Substitutions in a minibinder against MsrA

The target was peptide methionine sulfoxide reductase MsrA, an enzyme that repairs oxidized methionine. Its site combined aromatic side chains with acidic and polar ones, spread over helices and loops.

Target sequence: MARTEHATFAGGCFWCMVHPFDEIPGVLQVTSGYTGGQVPHPTYEEVCQQDTGHREAVDIVFDPDQVSYETLLDIYWRQIDPLDPGGQFADRGPSYRTAIFYHSEAQRQAAEASKTRIQAKFHGPIATEILPAAPFYPAETYHQDYYRKNPVHYQRYRIGSGREQFLRQHWAD

The starting minibinder, 66 residues long: SKEEVKEVKKEIKIVIKKLKKKEEEEPGKINVGPPLVHLEELLNAEIKNVERVKRFVKMVIKKYLQ

Co-folded model of the target and the binder:
């Protein structure tokens, strides 16, 4: 029987978080949305006010026999600035704060272990939170797969915000 | 009201133009894409809660244009 699991990651703007997860063998679906807050069924407008408690996040449905949660964690850490407690790059505010939302005790333990390993690569405390999964609300259809629909803007933001340079500095072995 | 909707849509058009100008002047320095796409959706929609839309427009101006 085929099994699927969910991995839920907040790493700033959810447009920036879809790639490369959506191209990984064993990842079946990547959905941009909102999670971690108390407002049910939030809209983009509501989350942008920064007072819903929600974070922009991606929900990843994957086949654990083809790709491990630990592999997805390694990819996640390579997409973010883990030292930033106030957002990600030019995206500032609580809805852009980094977090790993675990769906099981096994996921929690893997996330904590990965955070400990990553700490060795960075000077300063890792700000990324490890939180229990909460209801996930998919974002509006026009927000899904934006980087495929708007590759020039996506790339301009990665470069102009300093995101690409930051990632290359810390992960260009 | 219908008058309020027309007024807020005029402001949305102005804000879209300013966001595009800022992106041209400083490419990628701010993440204009998500608010631009939403503002364009609002122009094509029947706006039912004008005050919520006005609040969003004020937030966009404060966050991205100031």
């Amino acid at each position: 029987m085929a099994r699927t699991e969910h991995a839920t990651f907040a790493g700033g703007c959810f447009w920036c978080m879809v790639h490369p997860f959506d191209e990984i063998p064993g990842v079946l679906q990547v959905t941009s949305g909102y999670t971690g807050g108390q407002v049910p069924h939030p809209t983009y407008e509501e989350v942008c006010q920064q007072d819903t408690g929600h974070r922009e996040a991606v929900d990843i449905v994957f086949d654990p026999d083809q790709v491990s949660y630990e592999t997805l964690l390694d990819i996640y850490w390579r997409q973010i600035d883990p030292l930033d407690p106030g957002g990600q790059f030019a995206d500032r505010g609580p809805s852009y704060r980094t977090a790993i939302f675990y769906h099981s005790e096994a996921q929690r333990q893997a996330a904590e272990a990965s955070k400990t390993r990553i700490q060795a690569k960075f000077h300063g405390p890792i700000a990324t939170e490890i939180l229990p999964a909460a209801p996930f609300y998919p974002a509006e259809t026009y927000h899904q797969d934006y980087y495929r629909k708007n590759p020039v803007h996506y790339q301009r933001y990665r470069i102009g915000s300093g995101r690409e340079q930051f990632l290359r500095q810390h992960w260009a072995d | 009201s219908k008058e309020e909707v027309k007024e807020v849509k005029k402001e949305i058009k102005i804000v879209i133009k300013k966001l595009k100008k800022k992106e041209e002047e400083e490419p990628g320095k701010i993440n204009v894409g998500p608010p631009l796409v939403h503002l364009e959706e609002l122009l094509n929609a029947e706006i039912k809660n004008v005050e919520r839309v006005k609040r969003f427009v004020k937030m966009v101006i404060k966050k991205y244009l100031q």

All structures were computed, and each change in binding reflected how a model rated the mutant's interface, with nothing measured.

Initially, the binder's second helix lay against target W15, Y44 and Y142, the preceding loop reached target D91 and Y157, and the third helix covered target Y44, E45, C48 and Q49. Each mutant was compared with the parent sequence, meaning the best design so far.

The first mutant, K29G, removed a loop lysine that grazed target A90 and G160. It was predicted to lose much of its affinity, and no reliable binding pose emerged. Such faint contacts did not explain the loss.

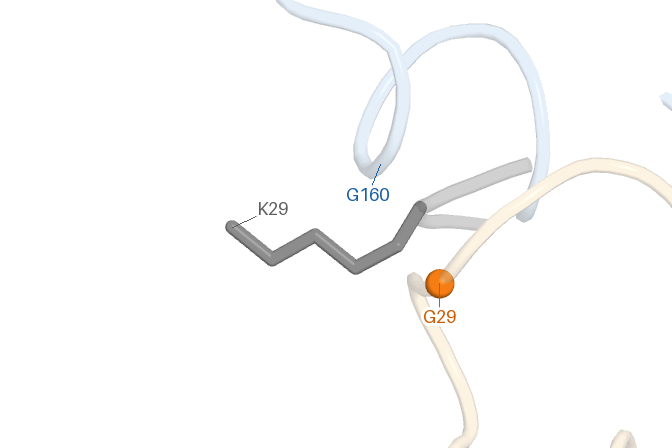
K29G near target G160, with the old side chain in gray, the new one in orange and target residues in blue. Here and below, any dashes link polar atoms that lie close in one sampled model; the text follows the consensus of the predictions, so the two can differ.

E41H replaced a second-helix glutamate resting on target Y142. After this substitution, modelled affinity was about the same, and the parent was kept. Histidine also rested on Y142, suggesting that this contact did not require a negative charge.

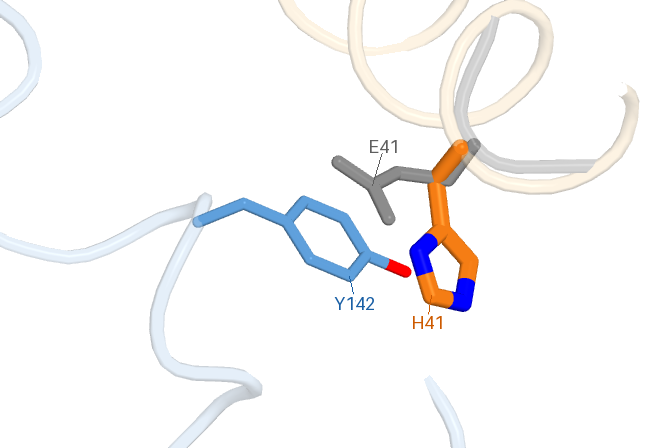
E41H beside target Y142.

V32M, P34Y and H38E came together in the second helix. V32 had touched target H153, P34 had lain against target W15 and Y44, and H38 had hydrogen-bonded to target E45 and Y142. The model flagged a large loss of affinity and gave no dependable pose. No single substitution could be blamed from this mutant.

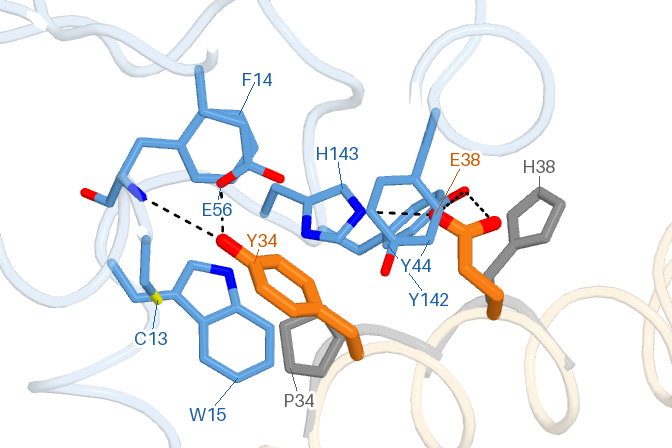
P34Y and H38E among target W15, Y44, Y142 and H143.

The next mutant combined I30Y, N31T and H38F. In the loop, I30 had brushed target A90 and Y157 and N31 had hydrogen-bonded to target D91, while H38 had bonded to target E45 and Y142. With these adopted, the target was expected to be held far more weakly, and the binder could not be placed with confidence. Phenylalanine cannot reproduce histidine's hydrogen bonds, but the loop changes may also have contributed.

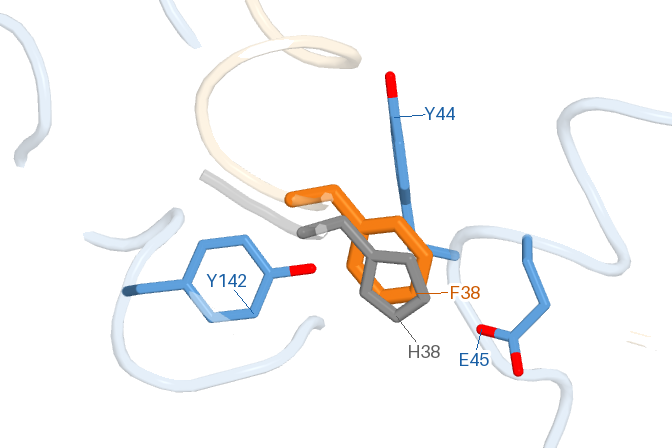
H38F beside target Y44, E45 and Y142.

P34Y alone exchanged the proline lying against target W15 and Y44. The computed outcome was a greatly destabilized complex with no trustworthy pose. This substitution could therefore have accounted for the earlier loss with V32M and H38E. The compact proline ring probably fitted these aromatics in a way tyrosine could not.

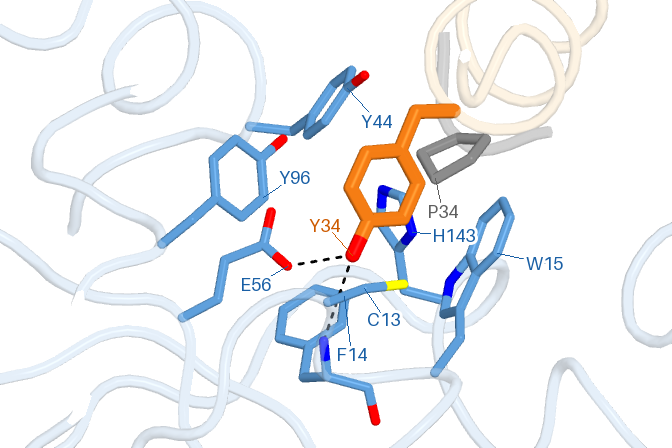
P34Y among target C13, F14, W15 and Y44.

P35Y changed the neighboring proline, which only skimmed target Y44. The mutant was predicted to gain affinity and became the parent sequence. Tyrosine lightly touched target Y44, C48 and Y96, while binder E23, in the first helix, gained a hydrogen bond to target H153 and contact with target R156. The benefit may have come partly from a shift in how the binder sat.

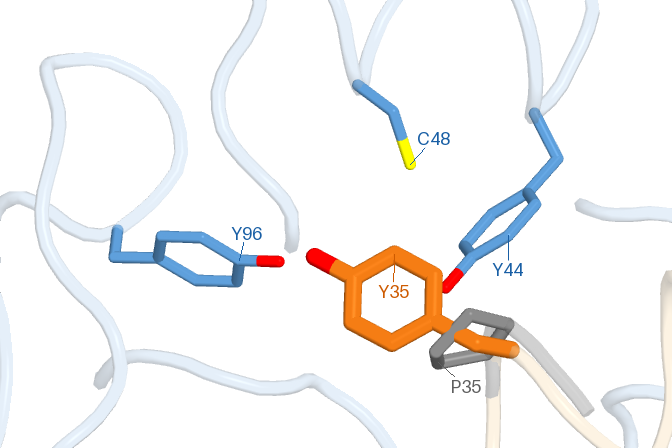
P35Y near target Y44, C48 and Y96.

V53I enlarged a third-helix valine at the fringe of target E45. Afterward, computed affinity was roughly level with the parent, which was retained. Isoleucine settled against E45 while binder H38 stopped packing there, so the changes may have cancelled.

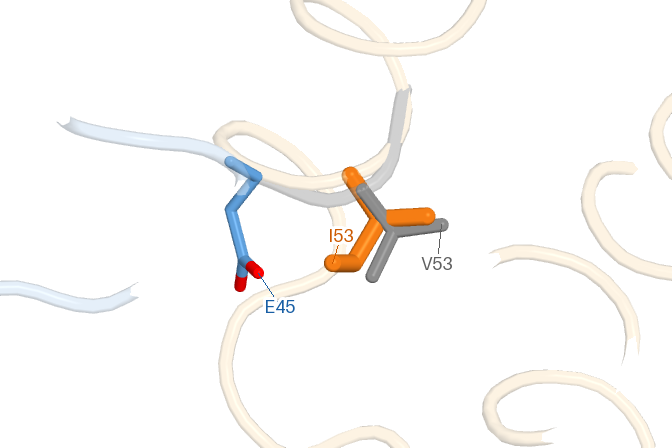
V53I beside target E45.

N31E, P34I and Y35Q altered the residues that bonded to target D91, lay on target W15 and Y44, and grazed target Y44, C48 and Y96, respectively. The prediction flagged a steep fall in affinity, without a credible pose. An acid near D91 might have been repelled, although losing the proline or tyrosine could also have mattered.

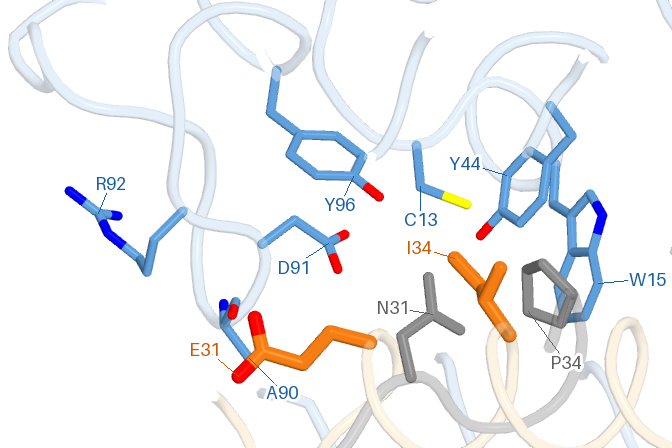
N31E and P34I among target W15, Y44, D91 and R92.

E41H returned alongside K48E and R55K. E41 had rested on target Y142, loop residue K48 had no lasting target contact, and third-helix R55 had leaned on target Q49. With all three, the target was predicted to be held more tightly, and this mutant became the parent. H41 stayed on Y142, E48 still lacked a steady contact, and K55 added a backbone hydrogen bond with Q49. Binder H38 gained a hydrogen bond to target H143, and binder R52 moved its salt bridge from target E46 to E45. These polar contacts plausibly helped, but no one substitution could take the credit.

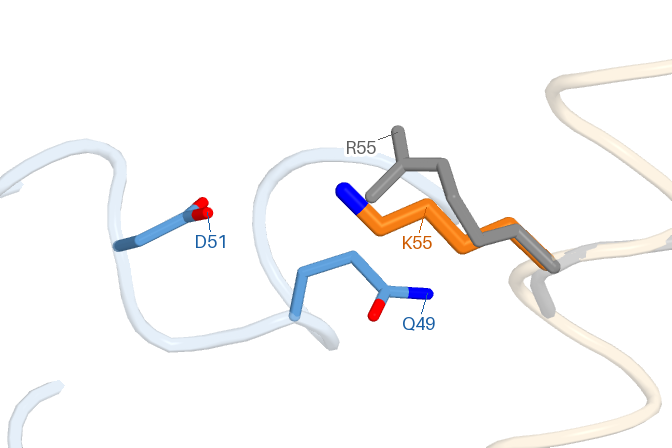
R55K near target Q49 and D51.

K29R kept the positive charge of the loop lysine, which now just reached target A90. The modelled result was a much less stable complex. Arginine skimmed target G160, and the newly gained H38 bond and R52 salt bridge disappeared. Since glycine had also fared badly, lysine may have supported the loop in a way that charge alone could not.

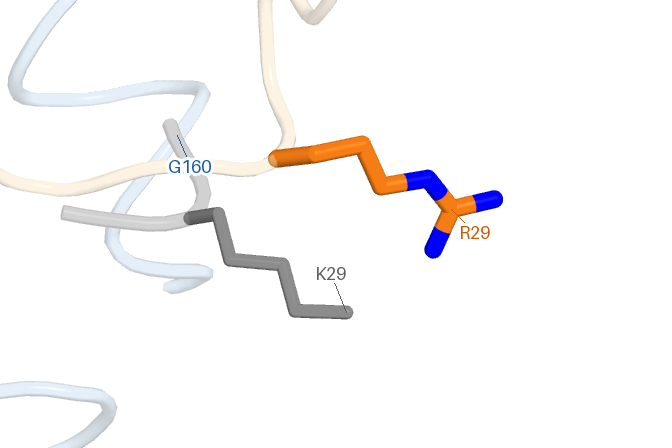
K29R near target G160.

P34Y, Y35V and R52K were tried together. P34 had sat on target W15, Y35 had by now formed a hydrogen bond to target Y96, and third-helix R52 had paired with target E45. The mutant was expected to lose affinity heavily and had no convincing pose. P34Y had been damaging alone, so little could be learned about its companions.

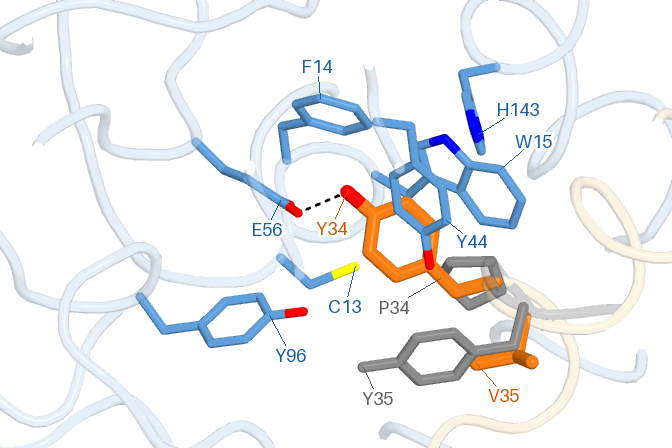
P34Y and Y35V among target W15, Y44 and Y96.

P27G replaced a loop proline in faint contact with target R156 and G160. After the substitution, predicted affinity fell below the parent's. Glycine kept those faint contacts and binder Y35 settled onto target Y44 and C48, but binder V37 lost its packing on target W15, H38 its bond to target H143, and R52 its salt bridge to target E45. A more flexible loop may have positioned the helices less well.

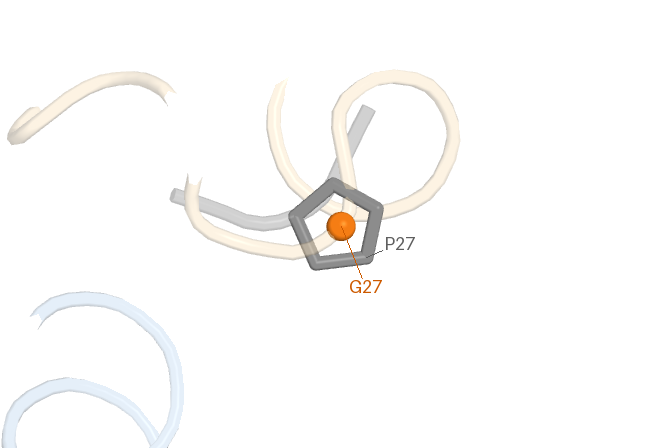
P27G, with no target residue close enough to be drawn.

V60I lengthened a third-helix valine that had no persistent contact with the target. The model signalled a gain in affinity, and the substitution was carried forward. Isoleucine made no steady contact either, but binder Y35 traded its hydrogen bond to target Y96 for packing against target Y44. The effect was presumably indirect, perhaps through packing within the binder.

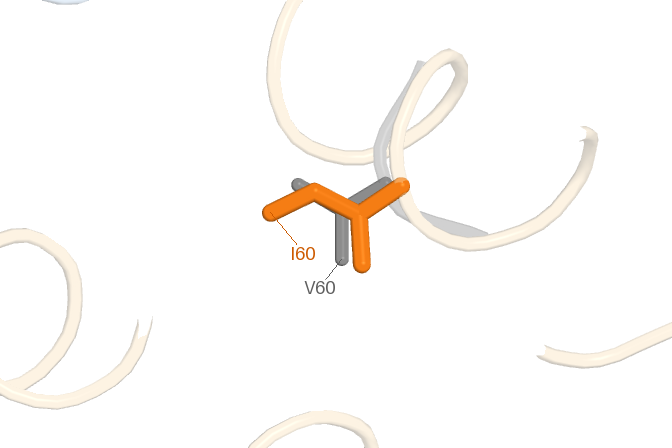
V60I, with no target residue near enough to be shown.

F56W enlarged the third-helix ring lying across target Y44, E45 and C48. With tryptophan adopted, the target was predicted to be held more weakly. The ring covered the same residues, and binder G28 and K29 gained hydrogen bonds to the backbone of target S161 and G160, but binder K55 lost its bond with target Q49. The extra bulk may have nudged the helix aside.

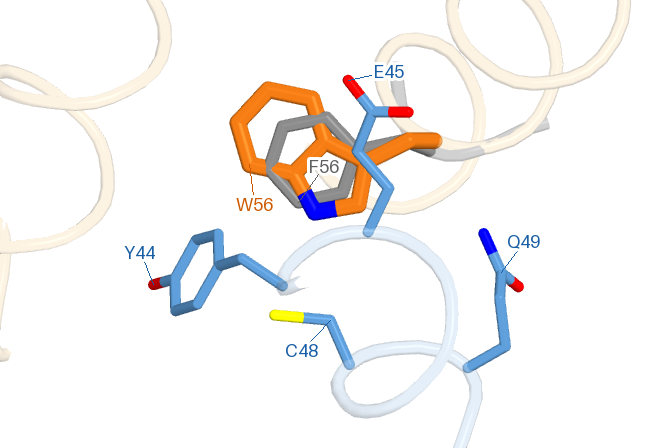
F56W against target Y44, E45, C48 and Q49.

E23R, P34S and K55H changed a residue in each helix. E23 had hydrogen-bonded to target H153 and formed a salt bridge with target R156, P34 had lain on target W15, and K55 had bonded with target Q49. The computed outcome was severe destabilization, with no reliable pose. Placing arginine opposite R156 could have caused repulsion, but the other substitutions were also suspects.

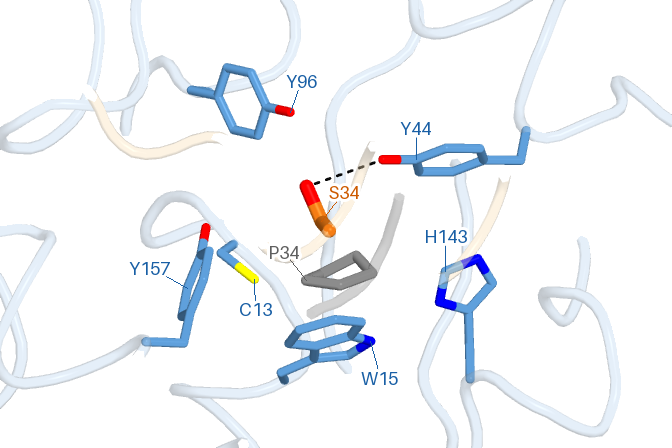
P34S among target C13, W15, Y44 and Y96.

N31W replaced the loop asparagine that bonded to target D91 and nestled against target Y157. The mutant was predicted to lose a great deal of affinity and could not be confidently placed. Together with the threonine and glutamate mutants, this suggested that asparagine's particular size and hydrogen bonding suited the spot.

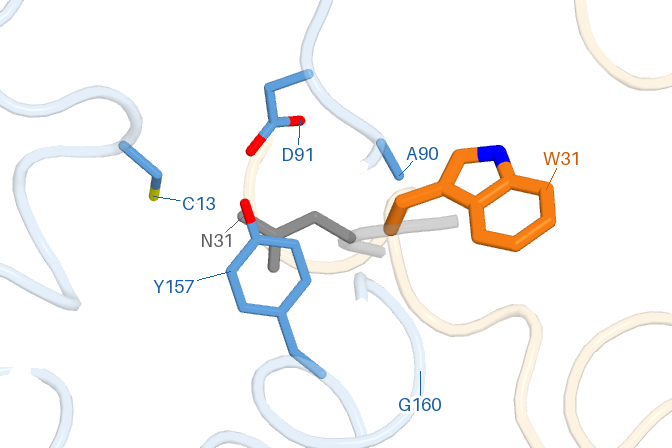
N31W among target A90, D91, Y157 and G160.

P34Y, H38E and K55R altered the proline on target W15, the histidine bonded to target E45, Y142 and H143, and the lysine bonded with target Q49. After these substitutions, modelled affinity was far below the parent's. Y34 reached target C13, F14, W15 and Y44 and hydrogen-bonded to target E56, while R55 formed a salt bridge with target D51. However, E38 sat close to the like charge of E45, binder N31 lost packing on target D91, and binder Y35 lost it on target Y44. Repulsion and a displaced helix may have outweighed the added contacts.

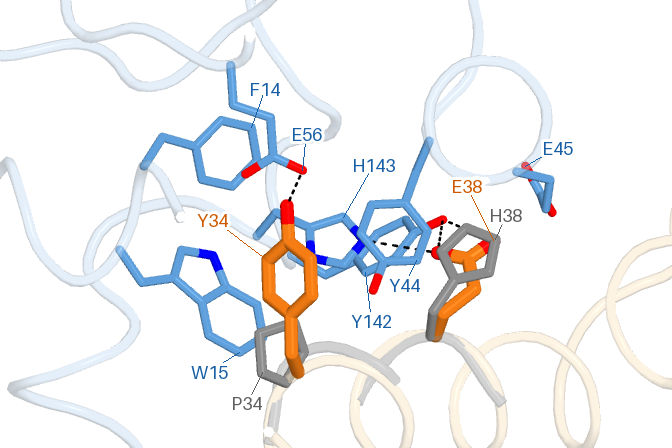
P34Y and H38E among target W15, Y44, E45, Y142 and H143.

The best design overall was the V60I mutant, which also carried P35Y, E41H, K48E and R55K. It had a confidently modelled interface and was predicted to bind far better than the starting design.

Final sequence: SKEEVKEVKKEIKIVIKKLKKKEEEEPGKINVGPYLVHLEHLLNAEIENVERVKKFVKMIIKKYLQ

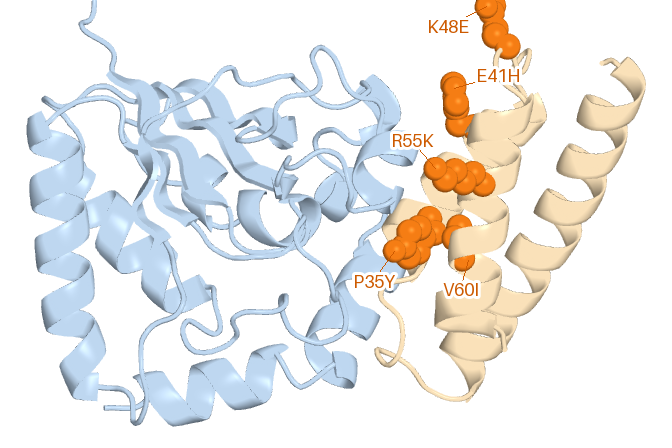
The final complex, with the target in pale blue, the binder in pale orange and side chains differing from the start as orange spheres.

For this target, the predictions favored a compact proline at binder position 34 against target W15, asparagine at 31 bonding to target D91, and tyrosine at 35 and phenylalanine at 56 against target Y44. Isoleucine at 60 seemed to help indirectly. The preferred design also placed histidine at 38 among target E45, Y142 and H143, glutamate at 23 opposite target R156, arginine at 52 by target E45 and E46, and lysine at 55 by target Q49, although these positions were never changed alone. Positions 41 and 53 tolerated the substitutions tried. The predictions argued against bulky aromatics at 31 and 34, tryptophan at 56, replacing loop residues P27 or K29 despite their slight contacts and, more tentatively, setting like charges against target E45, D91 or R156.